# Editing an antibody against a Tsi6 domain-containing protein

The target is a Tsi6 domain-containing protein from Bacteroidota: MTNTENLRNACEAASQVFAKINKGRYIDLQSKLEYCIGSYDHDKNPVGLYEFGEVAVMELKAFKEQNPRKVNKKIIEDLEKSLKS

The starting antibody Fv, with each chain numbered sequentially: VH: QVQLVQSGAEVKKPGASVKVSCRASGYIVSRAAISWVRQAPGQGLEWMGWIIHGAGKRDYSQKLQGRVTMTTDTSTNTVYMELRTLQSDDTAVYYCARMSKWDVVIETPAQANVWGQGTTVTVSS VL: DVVMTQSPLSLPVTLGQPASISCRSSQSLLDPFGEISLNWFQQGPGQSPRRLIYKASNRASGVPDRFSGSGSGTDFTLKISRVEAEDVGVYYCMQKAHSPYTFGGGTKVEIK

A model of the two together, with the target as the first chain:
């Protein structure tokens, strides 16, 4: 129960990183994360958060590799932890 | 490599219950939706429902509502499907499958589409 | 429930020739992102199904490029450009835009 709230908050943090990038496929991913956050806030169904959270980890890692100062490693670590709990 | 391994075949009488297990192994360490799909002899595929761990969230086919229960055991990475009040037309192969709700271009371990080997349940009078 | 109608039910094909399978849905399959929630599965004899196509036209990982999907609205097609012996089996379309998820009735492909 609190574990899915942690996931929701970690997805929101990832969404804010993608909103700052604001280009290309990151716009689409950010929009999908925001939809799934809203859906979770409504009915507490975390399925979208798990599914797009996994995509977000992969995309954040790839982006950080080319832009190391634009992604705080804690955001990735918190999201990974939340996906595994 | 993600694998779903199911429990063995079962023979049941009408009115009994059956509980089929589906154990996940490989790269799946997150809580993802597992669907159950059945196939009666010589028939097509019928979706029964799905379950995710974490929020107690389940969604069952309306046709089976009240007779089906899906549960999980996170310590063993196993999901269960229990079907109660069995009838002869419940004779089928029962599959568990990783069926993500949302498809993406790049598949992640949580979104890999993987099927168990199937569990034959025979209900005979 | 969304009804998925496949045709033909049986499709005997000569090796090396094309095959085409139709699937029609009773409702739109657009999801909230405007993407088509239509999958194609293949089930070989005695085997579990495997996914071939997602979002109507995207090949799943490891699926040969002789498989292609197309369609929009409510009408969808799976094509095999050159049928090989390993393509024998039953093919199903499936929608997951609406609960409950529903499959087409299947199309049995066999070599004649």
């Amino acid at each position: 129960m609190t574990n899915t709230e942690n996931l929701r908050n970690a997805c929101e943090a990832a969404s804010q990183v993608f909103a700052k990038i604001n280009k290309g496929r990151y716009i689409d991913l950010q929009s999908k994360l925001e939809y799934c956050i809203g859906s979770y806030d409504h009915d507490k169904n975390p399925v979208g958060l798990y599914e797009f959270g996994e995509v977000a980890v992969m995309e954040l890692k790839a982006f950080k590799e080319q832009n190391p100062r634009k992604v705080n490693k804690k955001i990735i670590e918190d999201l990974e932890k939340s996906l595994k709990s | 490599q993600v694998q779903l391994v199911q429990s063995g075949a079962e023979v049941k009488k009408p009115g009994a219950s059956v509980k089929v297990s589906c154990r996940a192994s490989g790269y799946i360490v997150s809580r993802a939706a597992i669907s159950w799909v059945r196939q009666a002899p010589g028939q097509g595929l019928e979706w029964m429902g799905w379950i995710i761990h974490g929020a107690g969230k389940r969604d069952y086919s309306q046709k089976l509502q009240g007779r089906v229960t899906m549960t999980t055991d996170t310590s063993t990475n196993t999901v269960y499907m229990e079907l109660r009040t069995l009838q002869s037309d419940d004779t089928a192969v029962y599959y568990c499958a990783r069926m993500s709700k949302w498809d993406v271009v790049i598949e992640t371990p949580a979104q890999a589409n993987v099927w168990g080997q199937g569990t034959t349940v025979t209900v005979s009078s | 429930d969304v009804v998925m109608t496949q045709s033909p039910l049986s499709l005997p094909v000569t090796l090396g020739q094309p095959a085409s399978i139709s699937c029609r849905s009773s409702q739109s399959l657009l999801d909230p992102f405007g993407e088509i929630s239509l999958n194609w599965f293949q089930q070989g004899p005695g085997q579990s199904p495997r996914r071939l196509i997602y979002k109507a036209s995207n090949r799943a990982s490891g699926v040969p490029d002789r498989f292609s999907g197309s369609g929009s609205g409510t009408d969808f097609t799976l094509k095999i450009s050159r049928v090989e012996a390993e393509d024998v089996g039953v093919y199903y379309c499936m929608q997951k835009a609406h609960s409950p998820y529903t499959f087409g009735g299947g199309t049995k492909v066999e070599i004649k």

All structures and binding changes here are computed predictions, and none has been measured.

Round 1. Heavy alanine 110, in CDR-H3, rests against the target's Glu54. Is predicted binding stronger or weaker after changing it to histidine? Result: weaker. The model cannot place the variant reliably. A ring may be too bulky for the space a methyl group occupied.

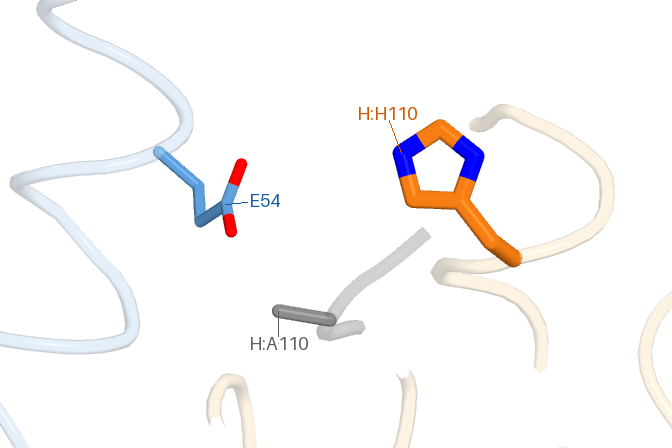
Heavy alanine 110 to histidine, laid onto the earlier pose by target Glu54, with the old side chain gray, the new one orange and target residues blue. Dashes in these pictures mark polar contacts in a single prediction; the text counts only contacts that most of the models share.

Round 2. Light proline 32, in CDR-L1, lies against the target's Tyr35. Does proline 32 to aspartate raise predicted affinity? Result: no, it lowers it. The binding position becomes uncertain. Proline stiffens a loop and offers an aromatic ring a nonpolar surface, and aspartate probably sacrifices both benefits.

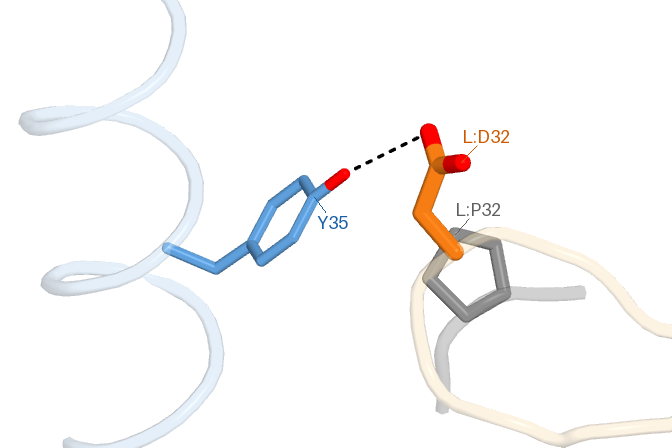
Light proline 32 to aspartate, with target Tyr35.

Round 3. Four heavy edits come together: arginine 31 to tyrosine, histidine 53 to tyrosine, lysine 57 to arginine and tryptophan 102 to methionine. On the target, Arg31 touches Tyr50, Lys57 touches Asn45, and Trp102 meets Tyr35 and Phe52 while its backbone hydrogen-bonds to Glu51. His53 has no steady contact. Does the set improve the modelled fit? Result: no, predicted binding worsens. No dependable arrangement emerges. Losing the aromatic ring at 102 could matter, but no edit can be singled out.

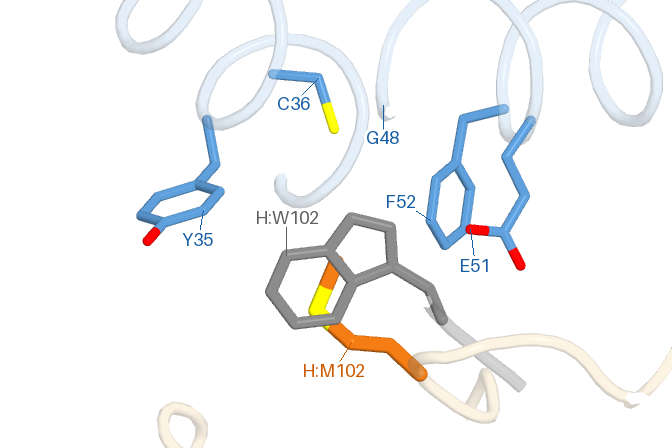
Heavy tryptophan 102 to methionine, with target Tyr35, Glu51 and Phe52.

Round 4. Heavy glycine 54, in CDR-H2, has no lasting contact with the target. Does glycine 54 to proline make predicted binding stronger or weaker? Result: weaker. The placement is uncertain, and contacts offer no explanation. The loop may need a backbone shape that glycine allows and proline forbids.

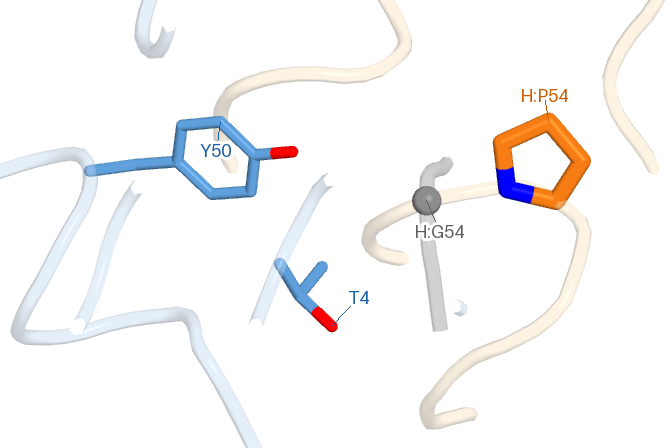
Heavy glycine 54 to proline, laid onto the earlier pose, with target Thr4 and Tyr50.

Round 5. Heavy lysine 101, in CDR-H3, leans on the target's Val47 and hydrogen-bonds to Glu51 through its backbone. Is lysine 101 to tryptophan a predicted affinity gain? Result: no, computed affinity falls sharply. The model finds no convincing complex. A broad, rigid ring may not fit where the slender lysine does, dislodging that backbone bond.

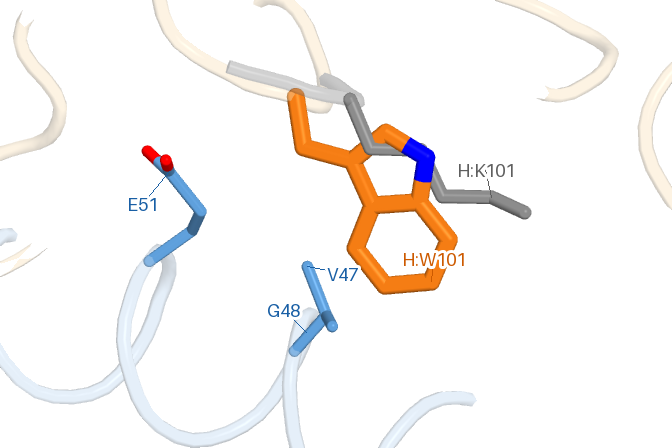
Heavy lysine 101 to tryptophan, with target Val47, Gly48 and Glu51.

Round 6. Heavy serine 100, in CDR-H3, only grazes the target's Glu51. Does serine 100 to arginine improve complementarity? Result: yes, predicted binding improves, and the edit is kept. Arg100 lies along Glu51 and hydrogen-bonds to its backbone, although heavy Ile52 loses touch with the target's Pro46. Arginine's reach and positive charge probably suit this acidic stretch of helix.

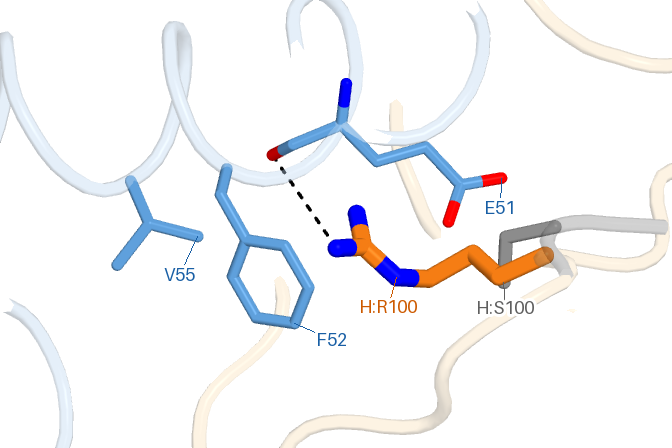
Heavy serine 100 to arginine, with target Glu51, Phe52 and Val55.

Round 7. The heavy edits are valine 29 to proline, arginine 31 to leucine, arginine 98 to lysine and arginine 100 to isoleucine. Val29 and Arg98 make no steady contact. Arg31 touches the target's Tyr50 and bonds to the Ser85 backbone, while Arg100 holds Glu51. Is predicted binding stronger or weaker? Result: much weaker. The complex is no longer reliably modelled. Leucine and isoleucine cannot make the arginines' side-chain hydrogen bonds, a plausible cause among four simultaneous changes.

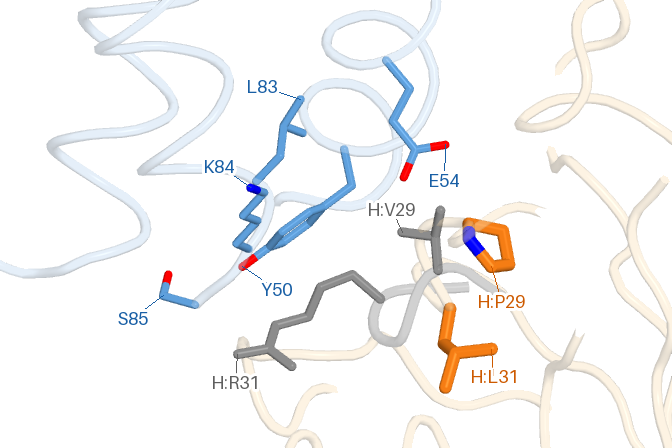
Heavy arginine 31 to leucine and valine 29 to proline, with target Tyr50, Glu54 and Ser85.

Round 8. Heavy glutamine 111, in CDR-H3, sits against the target's Glu54. Does glutamine 111 to arginine increase predicted affinity? Result: no, it reduces it greatly. Arg111 still touches Glu54, and heavy Arg100 even gains a salt bridge to it, so the contacts do not explain the drop. Perhaps a second positive charge near Arg100 is costly.

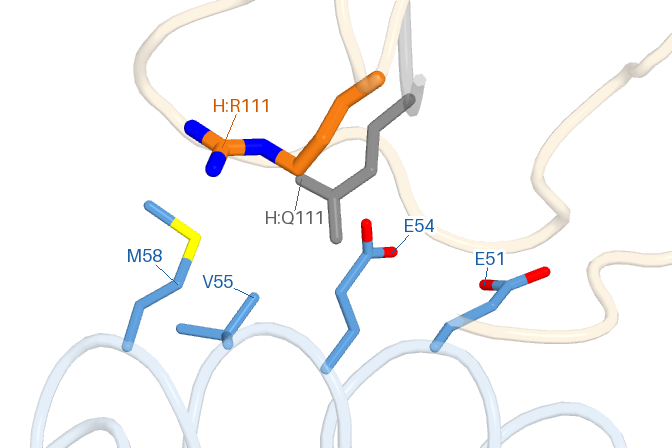
Heavy glutamine 111 to arginine, with target Glu54, Val55 and Met58.

Round 9. Heavy arginine 100 to glutamate is paired with light glutamate 35 to isoleucine. Arg100 binds the target's Glu51, while Glu35, in CDR-L1, forms a salt bridge with the target's Lys32 near the like-charged Asp28. Does the modelled fit improve? Result: no, predicted binding is far worse. No trustworthy placement remains. One edit puts an acid beside an acid and the other removes a salt bridge, so either could be responsible.

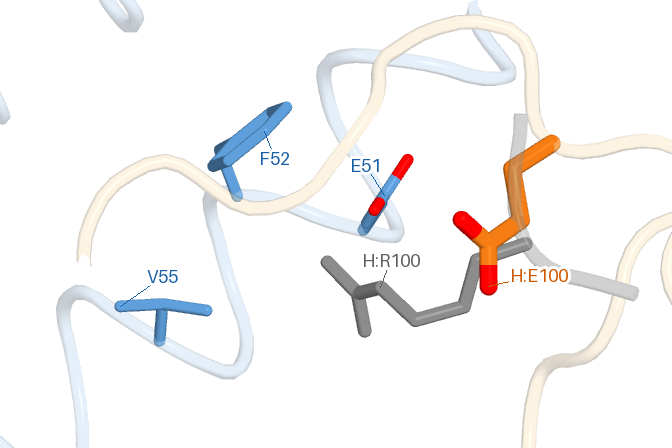
Heavy arginine 100 to glutamate, with target Glu51, Phe52 and Val55.

Round 10. Light glutamate 35 to glutamine, on its own, removes the charge facing the target's Lys32 and Asp28 while keeping a similar shape. Stronger or weaker predicted binding? Result: far weaker. The model cannot settle on a complex. Attraction to Lys32 appears to outweigh any repulsion from Asp28, which also fits round 9.

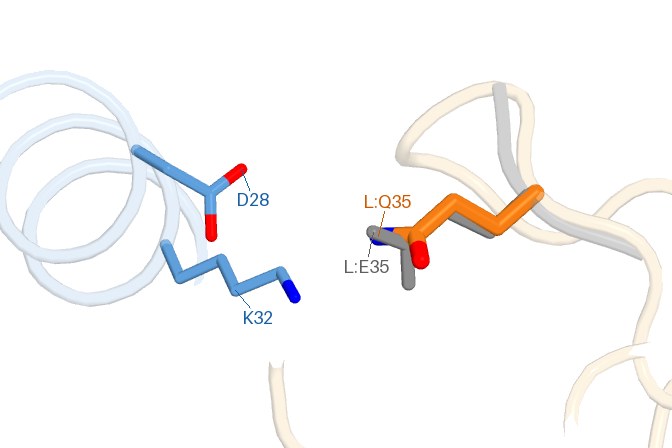
Light glutamate 35 to glutamine, with target Asp28 and Lys32.

Round 11. Heavy arginine 31 to lysine comes with heavy isoleucine 52 to asparagine. Arg31 contacts the target's Tyr50 and Ser85, and Ile52 covers Val47. Is this a predicted affinity gain? Result: no, a large loss. The antibody shifts. Lys31 keeps Tyr50 and bonds to the target's backbone at Leu83 and Lys84, while Asn52 only skims the surface. Heavy Gly54 and Ala55 gain contacts, but heavy Arg100 releases Glu51 and heavy Lys101 leaves Val47. The new contacts seem a poor trade for that CDR-H3 grip.

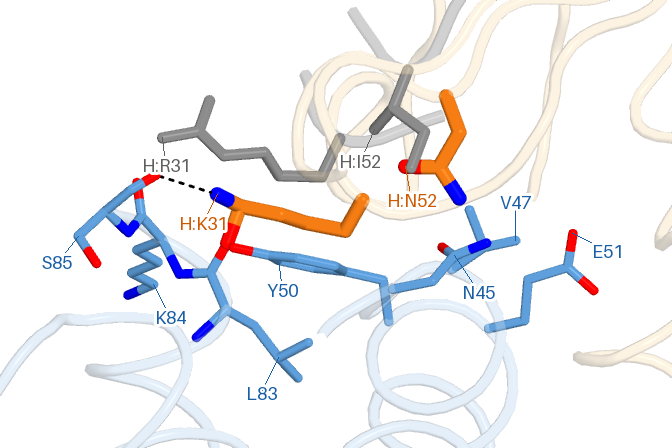
Heavy arginine 31 to lysine and isoleucine 52 to asparagine, with target Val47, Tyr50, Leu83 and Lys84.

Round 12. Heavy threonine 108 to asparagine joins light phenylalanine 33 to isoleucine. Thr108 touches the target's Met58, and Phe33 nestles against its Lys32, Tyr35 and Phe52. Does complementarity improve? Result: no, predicted binding worsens greatly. The variant has no reliable placement. Isoleucine probably cannot replace a flat ring among aromatic neighbors, though the heavy edit may contribute.

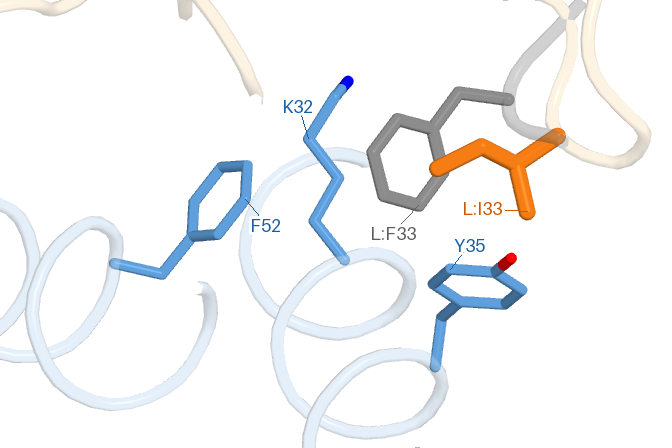
Light phenylalanine 33 to isoleucine, with target Lys32, Tyr35 and Phe52.

Round 13. The heavy edits are serine 30 to tyrosine, tryptophan 102 to tyrosine, isoleucine 106 to tyrosine and glutamine 111 to leucine. In the best design so far, Ser30 and Ile106 lack steady contacts, Trp102 engages the target's Phe52 and Glu51, and Gln111 touches Glu54. Is predicted binding stronger or weaker? Result: stronger, and all four carry forward. Tyr30 reaches the target's Leu83 and Lys84, Tyr102 adds Gly48, Tyr106 brushes Glu59, and Leu111 adds Met58. Heavy Arg98 and Arg100 gain salt bridges to Glu54. Broader nonpolar coverage may help, but the credit belongs to the set.

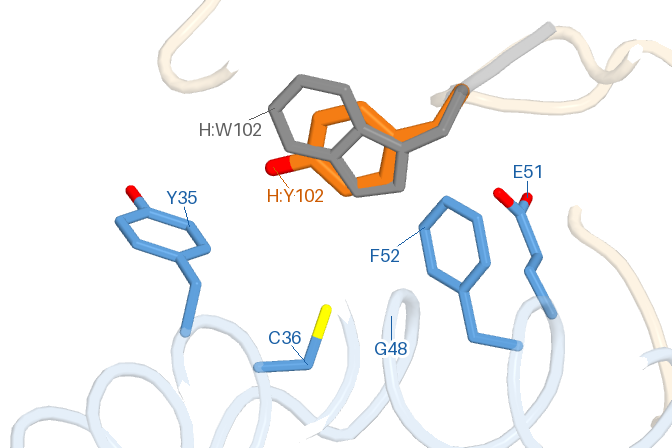
Heavy tryptophan 102 to tyrosine, with target Gly48, Glu51 and Phe52.

Round 14. Heavy leucine 111 to phenylalanine accompanies heavy alanine 112 to arginine. Leu111 touches the target's Glu54 and Met58, while Ala112 has no steady partner. Does predicted affinity rise? Result: yes, and both edits stay. Phe111 extends the contact to Val55, and heavy Arg31 gains a backbone hydrogen bond with the target's Leu83. Arg112 finds no steady partner either. The ring probably covers the helix better, though its effect is not isolated.

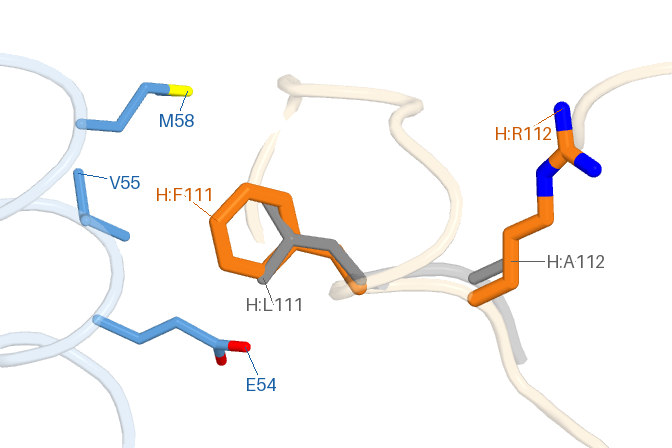
Heavy leucine 111 to phenylalanine and alanine 112 to arginine, with target Glu54, Val55 and Met58.

Round 15. Heavy isoleucine 52, in CDR-H2, now covers the target's Pro46, Val47 and Tyr50. Does isoleucine 52 to leucine improve the fit? Result: no, predicted binding is about the same, so isoleucine stays. Leucine touches the same residues, although heavy Arg31 loses its bond to Leu83. This nonpolar patch seems to accept either shape.

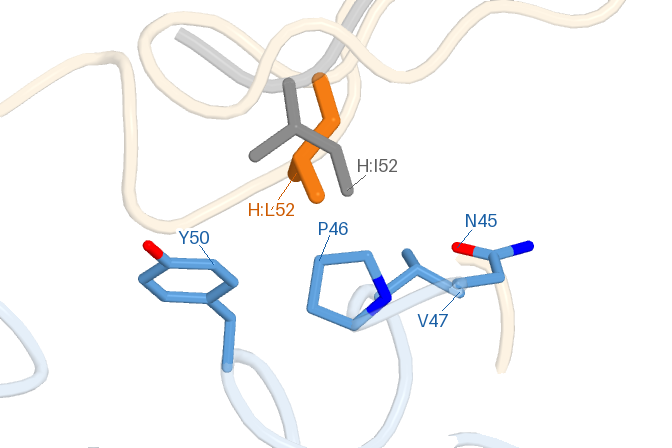
Heavy isoleucine 52 to leucine, with target Pro46, Val47 and Tyr50.

Round 16. Heavy alanine 33, in CDR-H1, just brushes the target's Val47. Does alanine 33 to valine make predicted binding stronger or weaker? Result: stronger, and valine is kept. It lightly touches Val47 and Glu51, yet heavy Arg31's bond to Leu83 and both arginine salt bridges to Glu54 disappear. The contacts do not explain the gain, though valine may fill a small gap.

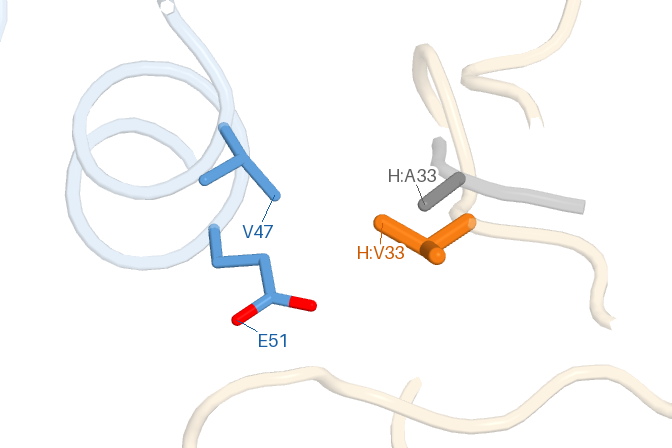
Heavy alanine 33 to valine, with target Val47 and Glu51.

Round 17. Heavy valine 29 to phenylalanine comes with heavy arginine 31, arginine 100 and tyrosine 106 each to proline. Val29 has no steady contact. On the target, Arg31 touches Tyr50 and bonds to the Lys84 and Ser85 backbone, Arg100 holds Glu51, and Tyr106 spans Val55, Met58 and Glu59, hydrogen-bonding to the last. Is this a predicted affinity gain? Result: no, computed affinity drops. Phe29 reaches Lys84 and Pro31 touches Tyr50 and Leu83, but Pro100 scarcely meets Glu51 and Pro106 loses contact. The missing hydrogen bonds and stiffer loops could both contribute.

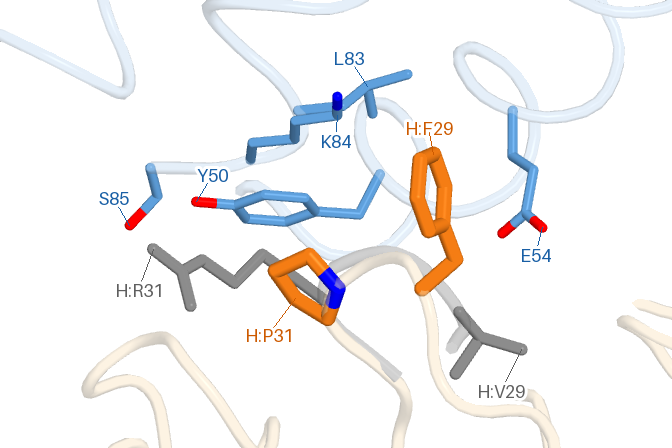
Heavy arginine 31 to proline and valine 29 to phenylalanine, with target Tyr50, Leu83, Lys84 and Ser85.

The best design overall comes from round 16 and is predicted to bind far better than the start, with a confidently modelled interface. It carries heavy Tyr30, Val33, Arg100, Tyr102, Tyr106, Phe111 and Arg112, and an unchanged light chain.

Its sequence: VH: QVQLVQSGAEVKKPGASVKVSCRASGYIVYRAVISWVRQAPGQGLEWMGWIIHGAGKRDYSQKLQGRVTMTTDTSTNTVYMELRTLQSDDTAVYYCARMRKYDVVYETPAFRNVWGQGTTVTVSS VL: DVVMTQSPLSLPVTLGQPASISCRSSQSLLDPFGEISLNWFQQGPGQSPRRLIYKASNRASGVPDRFSGSGSGTDFTLKISRVEAEDVGVYYCMQKAHSPYTFGGGTKVEIK

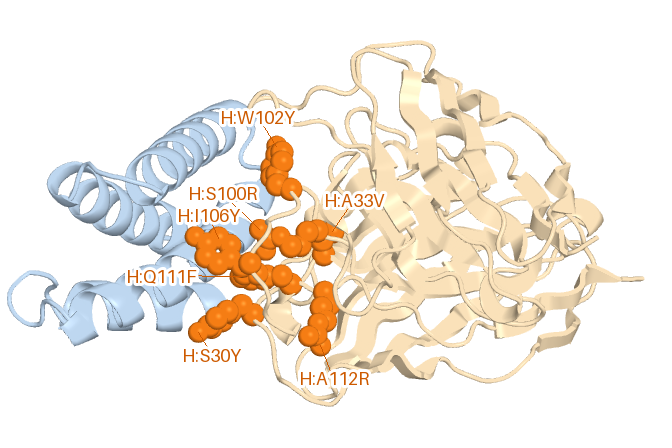
The final complex, with the target pale blue, the binder pale orange and side chains that differ from the start as orange spheres.

What does this target want? The predictions favor a CDR-H3 anchored on the target's Glu51 by heavy Arg100 and the backbones of heavy Lys101 and Tyr102. Around that anchor they favor aromatic rings: heavy 102 and light 33 against Phe52, and heavy 106 and 111 over Val55 and Met58. Heavy Tyr30 and Arg31 hold the target's C-terminal end. These preferences come mostly from grouped edits, so they are less certain individually.

Elsewhere, the predictions favor isoleucine or leucine at heavy 52 and valine at heavy 33 by the target's Val47, proline at light 32 against Tyr35, and glutamate at light 35 opposite Lys32. They argue against neutralizing that glutamate, putting bulky rings at heavy 101 or 110, placing proline at heavy 54, or adding arginine at heavy 111, however inviting the target's nearby Glu54 looks.